# Side-chain replacements in a minibinder against a glutaredoxin domain-containing protein

The starting design was a helical minibinder of 94 residues, modelled against a glutaredoxin domain-containing protein from the Terrabacteria group.

Target sequence: MRLLCEMGDAQAVLYGSDGERESNAMIELLNELGVKFEYRAVDRDPAATKEWEQLDGERLPMLRFGNHAIIRGFDRIKIQQLFGWVGC

Starting binder sequence: SEKELNFLKKVMKILFEKFGKTEKGGQLAHMYFMYFLMIVKNGYSADEMKELFDEELEERVKNFDKEVYKLYKKNKKEALELMIKLLKEYEKLN

The two are predicted to dock like this:
């Protein structure tokens, strides 16, 4: 499925924390599924902290894609169902 | 082709603008777009899109998230009608 990879999938943004278990698991899962994303470290980058808080972030990881779409926390099954329909 | 890719980018924007104005709506818009891509990749017709919509997409949305499924039930007729129009436009590129 080369076309989906070329679309860039609305450029997802992943908010996480370095070394945090669920943030690392999300990175691994998104890479496995071929989902392209920009990682923003909430524990190292004050701008990322502010963005995450403005989106009512209370948990990590948090995945944002499209204008308003947000997945909060790590749920392997939901991520697979959302992005695994037509793989890369 | 570049024309097909640009059209699919347009489809994605349309679906997110129509159905993706909330956090849960955005998840649904993404699922509608993935469904459209599956139809295009497999070369399915508009009639097949209608059939698979009720048989496969609905079950996937239902199993994904209850709040997203409630939104799906409210807007699925509009989404299907829109995707059928977009599929017919896509077919004209060929």
């Amino acid at each position: 499925m080369r076309l989906l990879c070329e679309m860039g999938d609305a450029q997802a943004v992943l908010y996480g924390s370095d070394g945090e278990r669920e943030s690392n698991a999300m990175i691994e899962l998104l890479n496995e599924l071929g989902v392209k994303f920009e990682y923003r470290a909430v524990d190292r980058d004050p701008a990322a902290t502010k963005e995450w808080e403005q989106l009512d972030g209370e948990r990590l990881p948090m995945l944002r894609f499209g204008n308003h779409a947000i997945i909060r926390g790590f749920d392997r099954i939901k991520i697979q169902q959302l992005f695994g329909w037509v793989g890369c | 082709s570049e024309k097909e890719l640009n059209f699919l980018k347009k489809v994605m924007k349309i679906l997110f603008e129509k159905f993706g104005k909330t956090e849960k709506g955005g998840q649904l818009a993404h699922m509608y777009f993935m469904y459209f891509l599956m139809i295009v990749k497999n070369g399915y017709s508009a009639d097949e899109m209608k059939e698979l919509f009720d048989e496969e997409l609905e079950e996937r949305v239902k199993n994904f998230d209850k709040e997203v499924y409630k939104l799906y039930k409210k807007n699925k007729k509009e989404a299907l009608e829109l995707m059928i129009k977009l599929l017919k436009e896509y077919e004209k590129l060929n």

Binder helix 1 lay mainly against target Leu3 and Met7. Helix 2 crossed a hydrophobic surface including target Phe65, Leu82 and Trp85, and reached the strand bearing target Ile70 and Arg72. Helix 3 and the following loop met target Lys78, Leu82 and Trp85.

All structures and outcomes here are computed predictions, untested by experiment. Each candidate was made from, and compared with, the incumbent, the best design at that point. Residues belong to the binder unless marked as the target's.

## E23Y

The helix 2 replacement E23Y was predicted to weaken binding. Glu23 had rested against target Ile70 and formed a salt bridge with target Arg72. Tyrosine kept the first contact but had no charge for the second, which probably accounted for the loss.

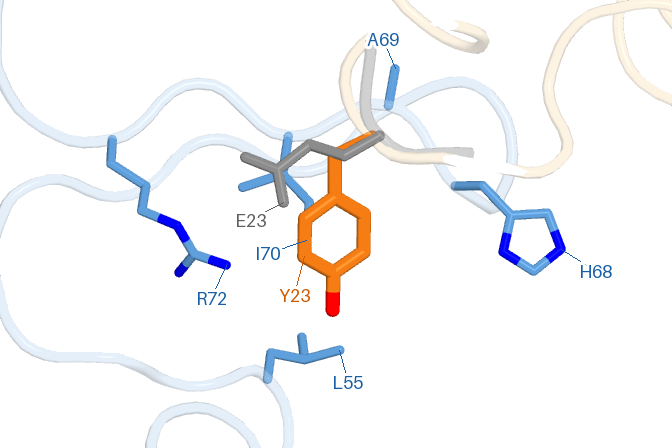
E23Y near target Ile70 and Arg72, with the old side chain gray, the new one orange and target residues blue. Here and below, any dashes link polar atoms that lie close in one sampled model; the text counts only contacts that most of the models share.

## K21Q, E23K and R60E

Predicted affinity was far lower with K21Q, E23K and R60E. Loop residue Lys21 had only grazed target His68, while Arg60 in helix 3 had leaned on target Trp85. The candidate could not be placed reliably, so its contacts were unknown. Repulsion between Lys23 and target Arg72 was one plausible contributor.

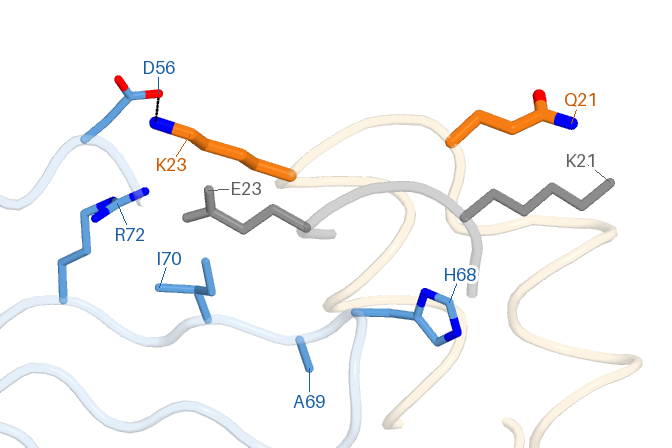
E23K and K21Q near target His68, Ile70 and Arg72.

## Y35L and D65Y

Together, Y35L and D65Y were predicted to weaken binding greatly. Tyr35 in helix 2 had touched target Trp85, and loop residue Asp65 had paired with target Lys78. No dependable binding arrangement emerged. Losing the ring at one site, the charge at the other, or both could have been responsible.

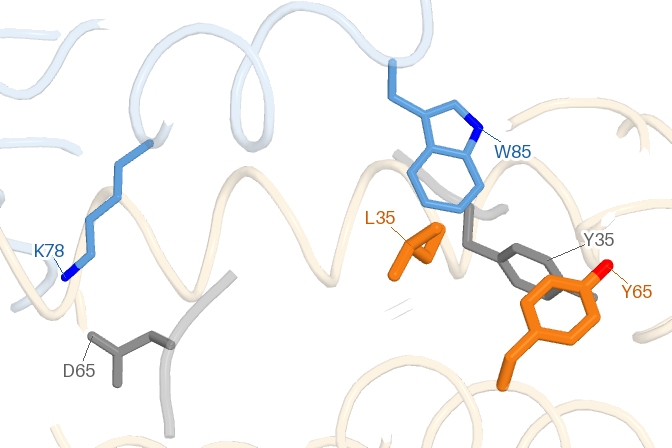
D65Y and Y35L overlaid on the incumbent's pose, with target Lys78 and Trp85.

## F16M and R60V

The candidate carrying F16M and R60V had much lower predicted affinity. Phe16 in helix 1 had sat against target Gly66. Valine may have been too short to replace Arg60 alongside target Trp85, but the candidate's placement was uncertain and the two effects could not be separated.

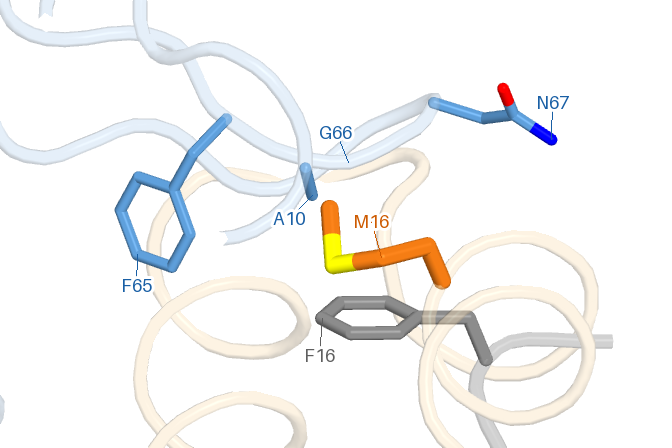
F16M overlaid on the incumbent's pose, near target Phe65, Gly66 and Asn67.

## M34V, L37F and R60W

Combining M34V, L37F and R60W left predicted affinity about the same. In helix 2, the shorter Val34 kept target Trp85 but lost target Leu4 and Val86, while Phe37 kept target Met1 and traded target Leu4 for Leu3. Trp60 hydrogen-bonded to the backbone of target Gln81, and positions 35, 57 and 60 all left target Trp85. Gains and losses may have cancelled.

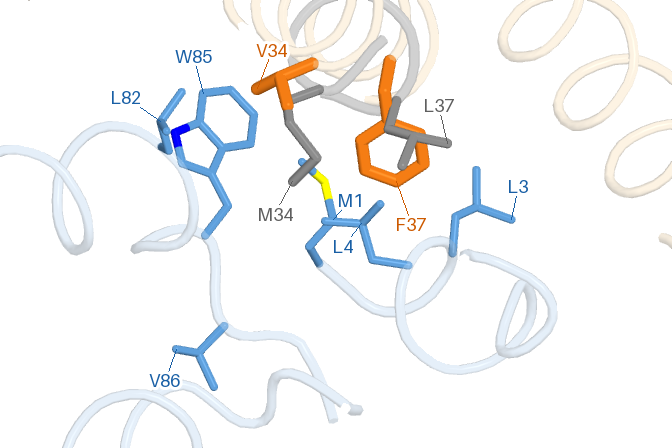
M34V and L37F with target Met1, Leu3, Leu4, Trp85 and Val86.

## L8V, Q27M and K41A

Little changed in predicted binding with L8V, Q27M and K41A, and the starting design remained the incumbent. In helix 1, Val8 gave up target Leu3 and Met7. In helix 2, Ala41 now only brushed target Met1, and Met27 stayed against target Ile71 without glutamine's hydrogen bond to the target Ile70 backbone. A new backbone hydrogen bond between Asn63 and target Gln81 may have compensated.

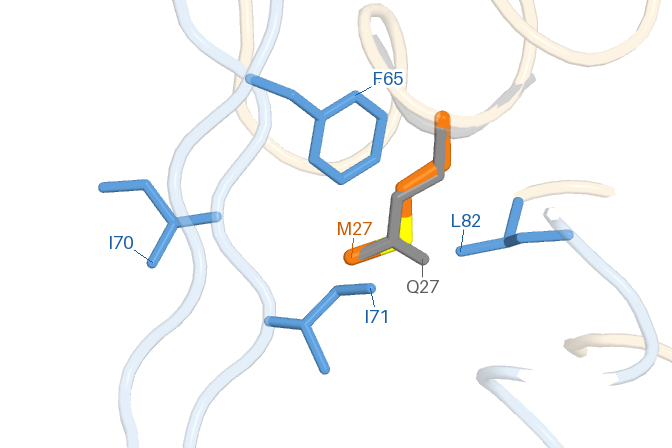
Q27M beside target Ile70 and Ile71.

## M12R, G26V and F64Q

M12R, G26V and F64Q were predicted to weaken binding sharply. Met12 in helix 1 had contacted target Met7 and Ala10, and Phe64 in helix 3 had covered target Lys78 and Leu82. Gly26 in helix 2 had scarcely reached target Phe65 and Ala69. Polar groups at two packing sites, or crowding by valine, might have interfered, though no trustworthy complex was available to show this.

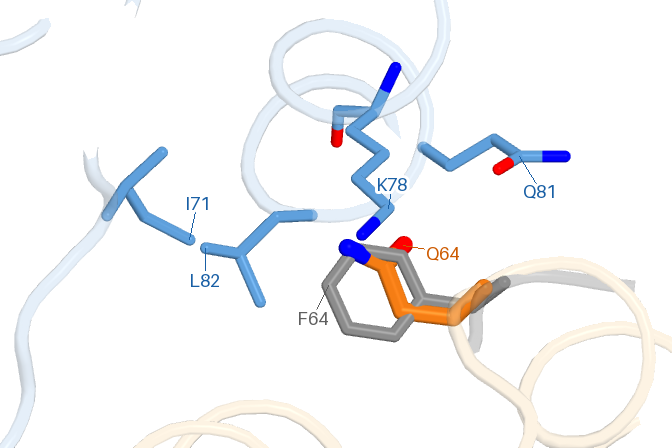
F64Q overlaid on the incumbent's pose, among target Ile71, Lys78, Gln81 and Leu82.

## F16E and L57F

With F16E and L57F, predicted affinity was higher, and this candidate became the incumbent. Glu16 only skimmed target Gly66 and Asn67, where phenylalanine had rested on the glycine. Phe57 in helix 3 kept leucine's contact with target Trp85. An aromatic ring may have suited the tryptophan better, or a polar residue the target loop; neither replacement was tried alone.

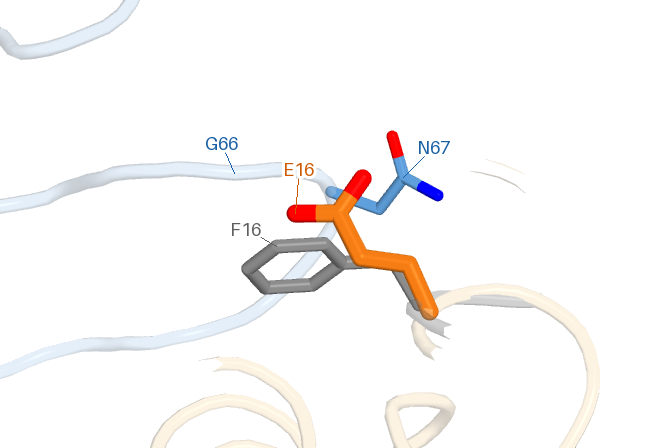
F16E beside target Gly66 and Asn67.

## K41R

K41R made no appreciable difference to predicted affinity and was not kept. In this incumbent, Lys41 of helix 2 had no steady partner. Arginine reached target Met1, but that contact with the end of the target chain apparently added little.

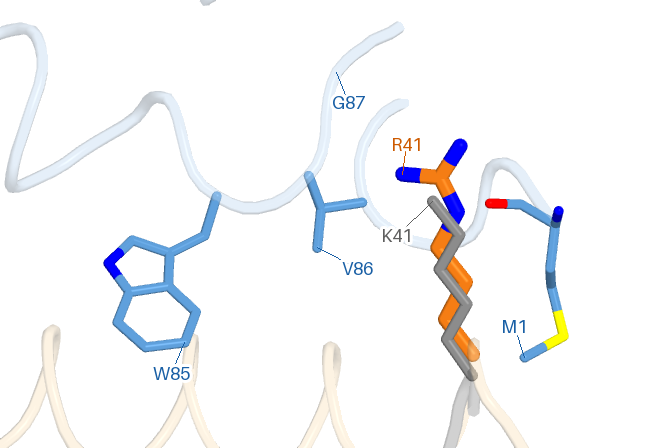
K41R with target Met1, Trp85, Val86 and Gly87.

## T22E, M34V and D65Q

Predicted affinity fell steeply with T22E, M34V and D65Q, and the binding geometry was unresolved. Loop residue Thr22 had lightly touched target His68, Met34 had contacted target Leu4, Trp85 and Val86, and Asp65 had formed a salt bridge with target Lys78. Since M34V had been tolerated in another combination, losing the salt bridge was a reasonable, unproven suspect.

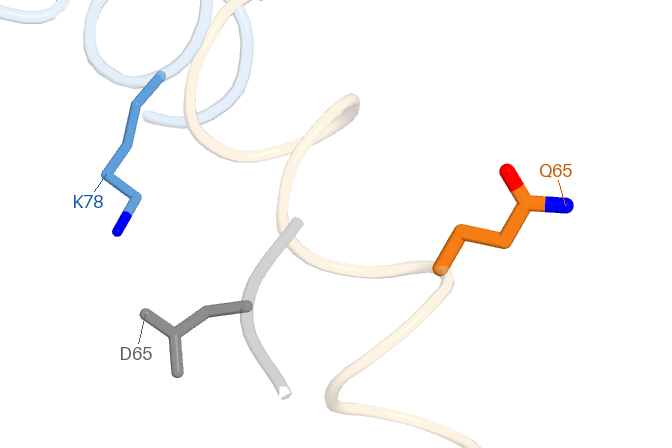
D65Q overlaid on the incumbent's pose, beside target Lys78.

## E23D and K24R

The helix 2 pair E23D and K24R was predicted to weaken binding substantially. Asp23 retained both the contact with target Ile70 and the salt bridge with target Arg72. Arg24, like lysine, sat near the positive charge of target Lys78. The contacts did not explain so large a loss.

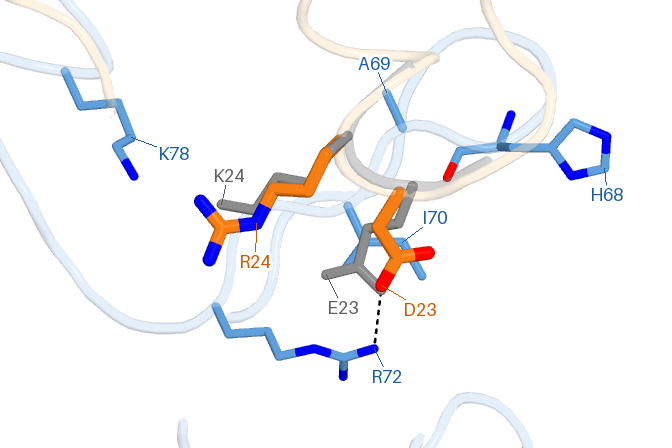
E23D and K24R with target Ile70, Arg72 and Lys78.

## F33N

F33N in helix 2 was predicted to strengthen binding and was carried forward. Phe33 had lain against target Met7, whereas the smaller, polar Asn33 made no lasting target contact. Elsewhere, Glu16 gained a hydrogen bond to the backbone of target Asn67, suggesting that removing bulk let the binder settle differently.

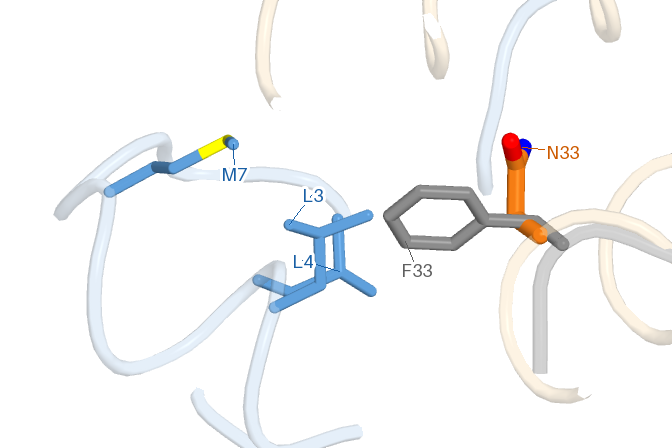
F33N near target Leu3, Leu4 and Met7.

## Y35F

Predicted affinity held roughly level with Y35F in helix 2, so the incumbent stayed. Both rings rested on target Trp85, implying that the tyrosine hydroxyl contributed little.

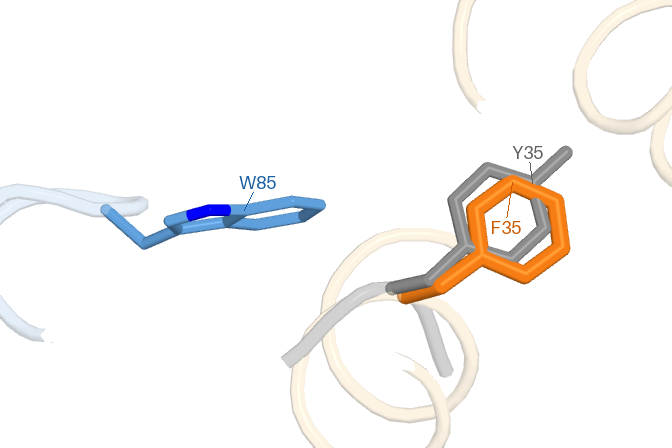
Y35F beside target Trp85.

## M12A and E23P

M12A with E23P gave lower predicted affinity. Ala12 lost methionine's contact with target Met7. Pro23 still touched target Ile70 but could not form the salt bridge with target Arg72. This echoed E23Y, although the reduced packing from helix 1 may also have mattered.

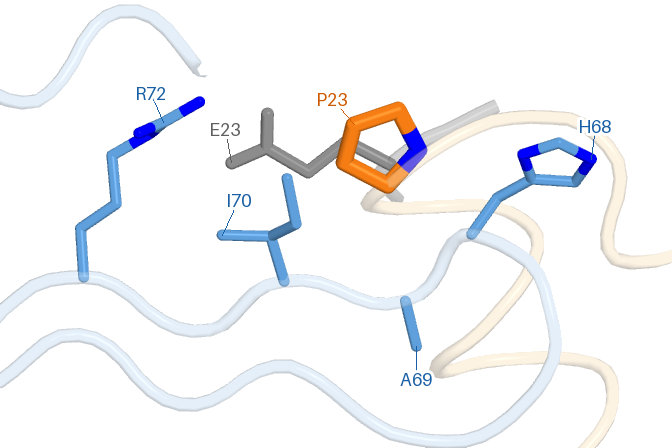
E23P near target Ile70 and Arg72.

## H30A, N33F and N75T

The combination of H30A, N33F and N75T was predicted to strengthen binding and became the incumbent. In helix 2, His30 had contacted target Phe65, Leu82 and Phe83 and hydrogen-bonded to that leucine's backbone; Ala30 kept only target Phe65. The restored Phe33 met target Met7 and Phe65. Position 75, in helix 4, had no steady target contact before or after.

Meanwhile, Met12 shifted from target Met7 to Phe65, Met34 lost target Trp85, and Glu16 gained a hydrogen bond to target Asn67 and contact with target His68. Alanine may have made room for hydrophobic packing around target Phe65. That could explain why Phe33 was acceptable here but better removed beside His30, though no replacement was isolated.

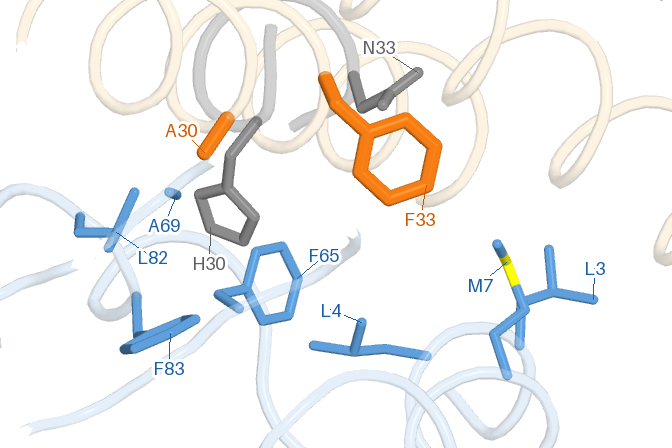
H30A and N33F with target Met7, Phe65, Leu82 and Phe83.

## N63K

N63K in helix 3 left predicted binding essentially unchanged and was not adopted. Asparagine and lysine both lay against target Gln81, and the added charge found no evident partner.

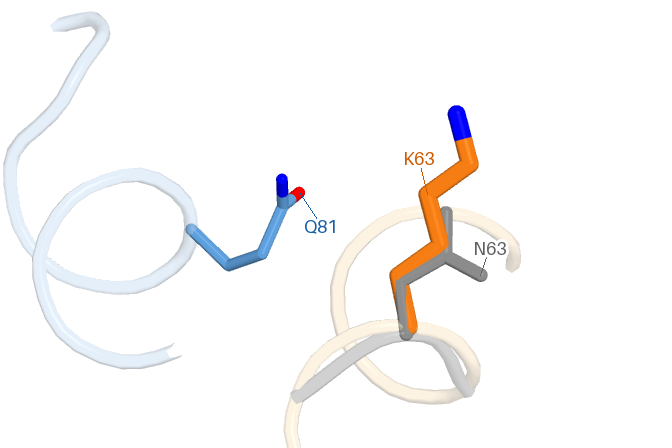
N63K beside target Gln81.

## The final design

The best design overall came from the H30A, N33F and N75T candidate, and its predicted affinity was far higher than the starting design's. It carried F16E, H30A, L57F and N75T, with position 33 back at phenylalanine, and its interface was modelled with confidence.

Final binder sequence: SEKELNFLKKVMKILEEKFGKTEKGGQLAAMYFMYFLMIVKNGYSADEMKELFDEEFEERVKNFDKEVYKLYKKTKKEALELMIKLLKEYEKLN

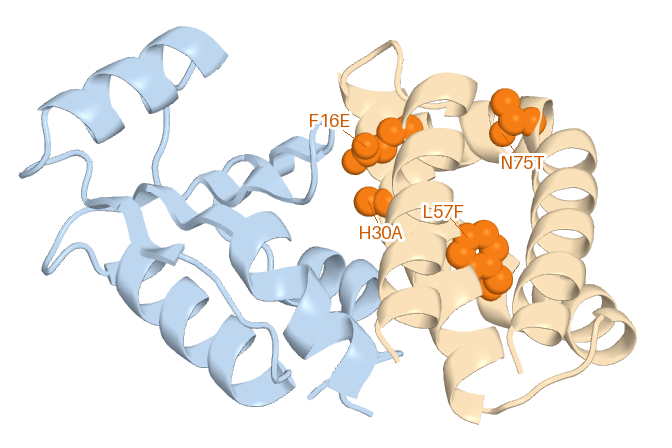
The final complex, with the target pale blue, the binder pale orange and side chains that differ from the start as orange spheres.

## What this target wants from a binder

The predictions favored a hydrophobic centre. Met12, a small Ala30, Phe33 and Met34 gathered around target Phe65, while Met31 and Phe64 covered target Leu82. Aromatic rings at 35 and 57, with the long Arg60, met target Trp85.

Around that centre they favored acidic side chains: Glu23 for target Arg72, Asp65 for target Lys78, and Glu16 for hydrogen bonds to target Asn67. Positions 41 and 63 tolerated the replacements tried.

They argued against removing the negative charge at 23 or 65, putting polar residues at 12 and 64, or assuming that charge-preserving replacements at 23 and 24 are harmless. Most of these preferences came from combined replacements, so they are less certain for any single position.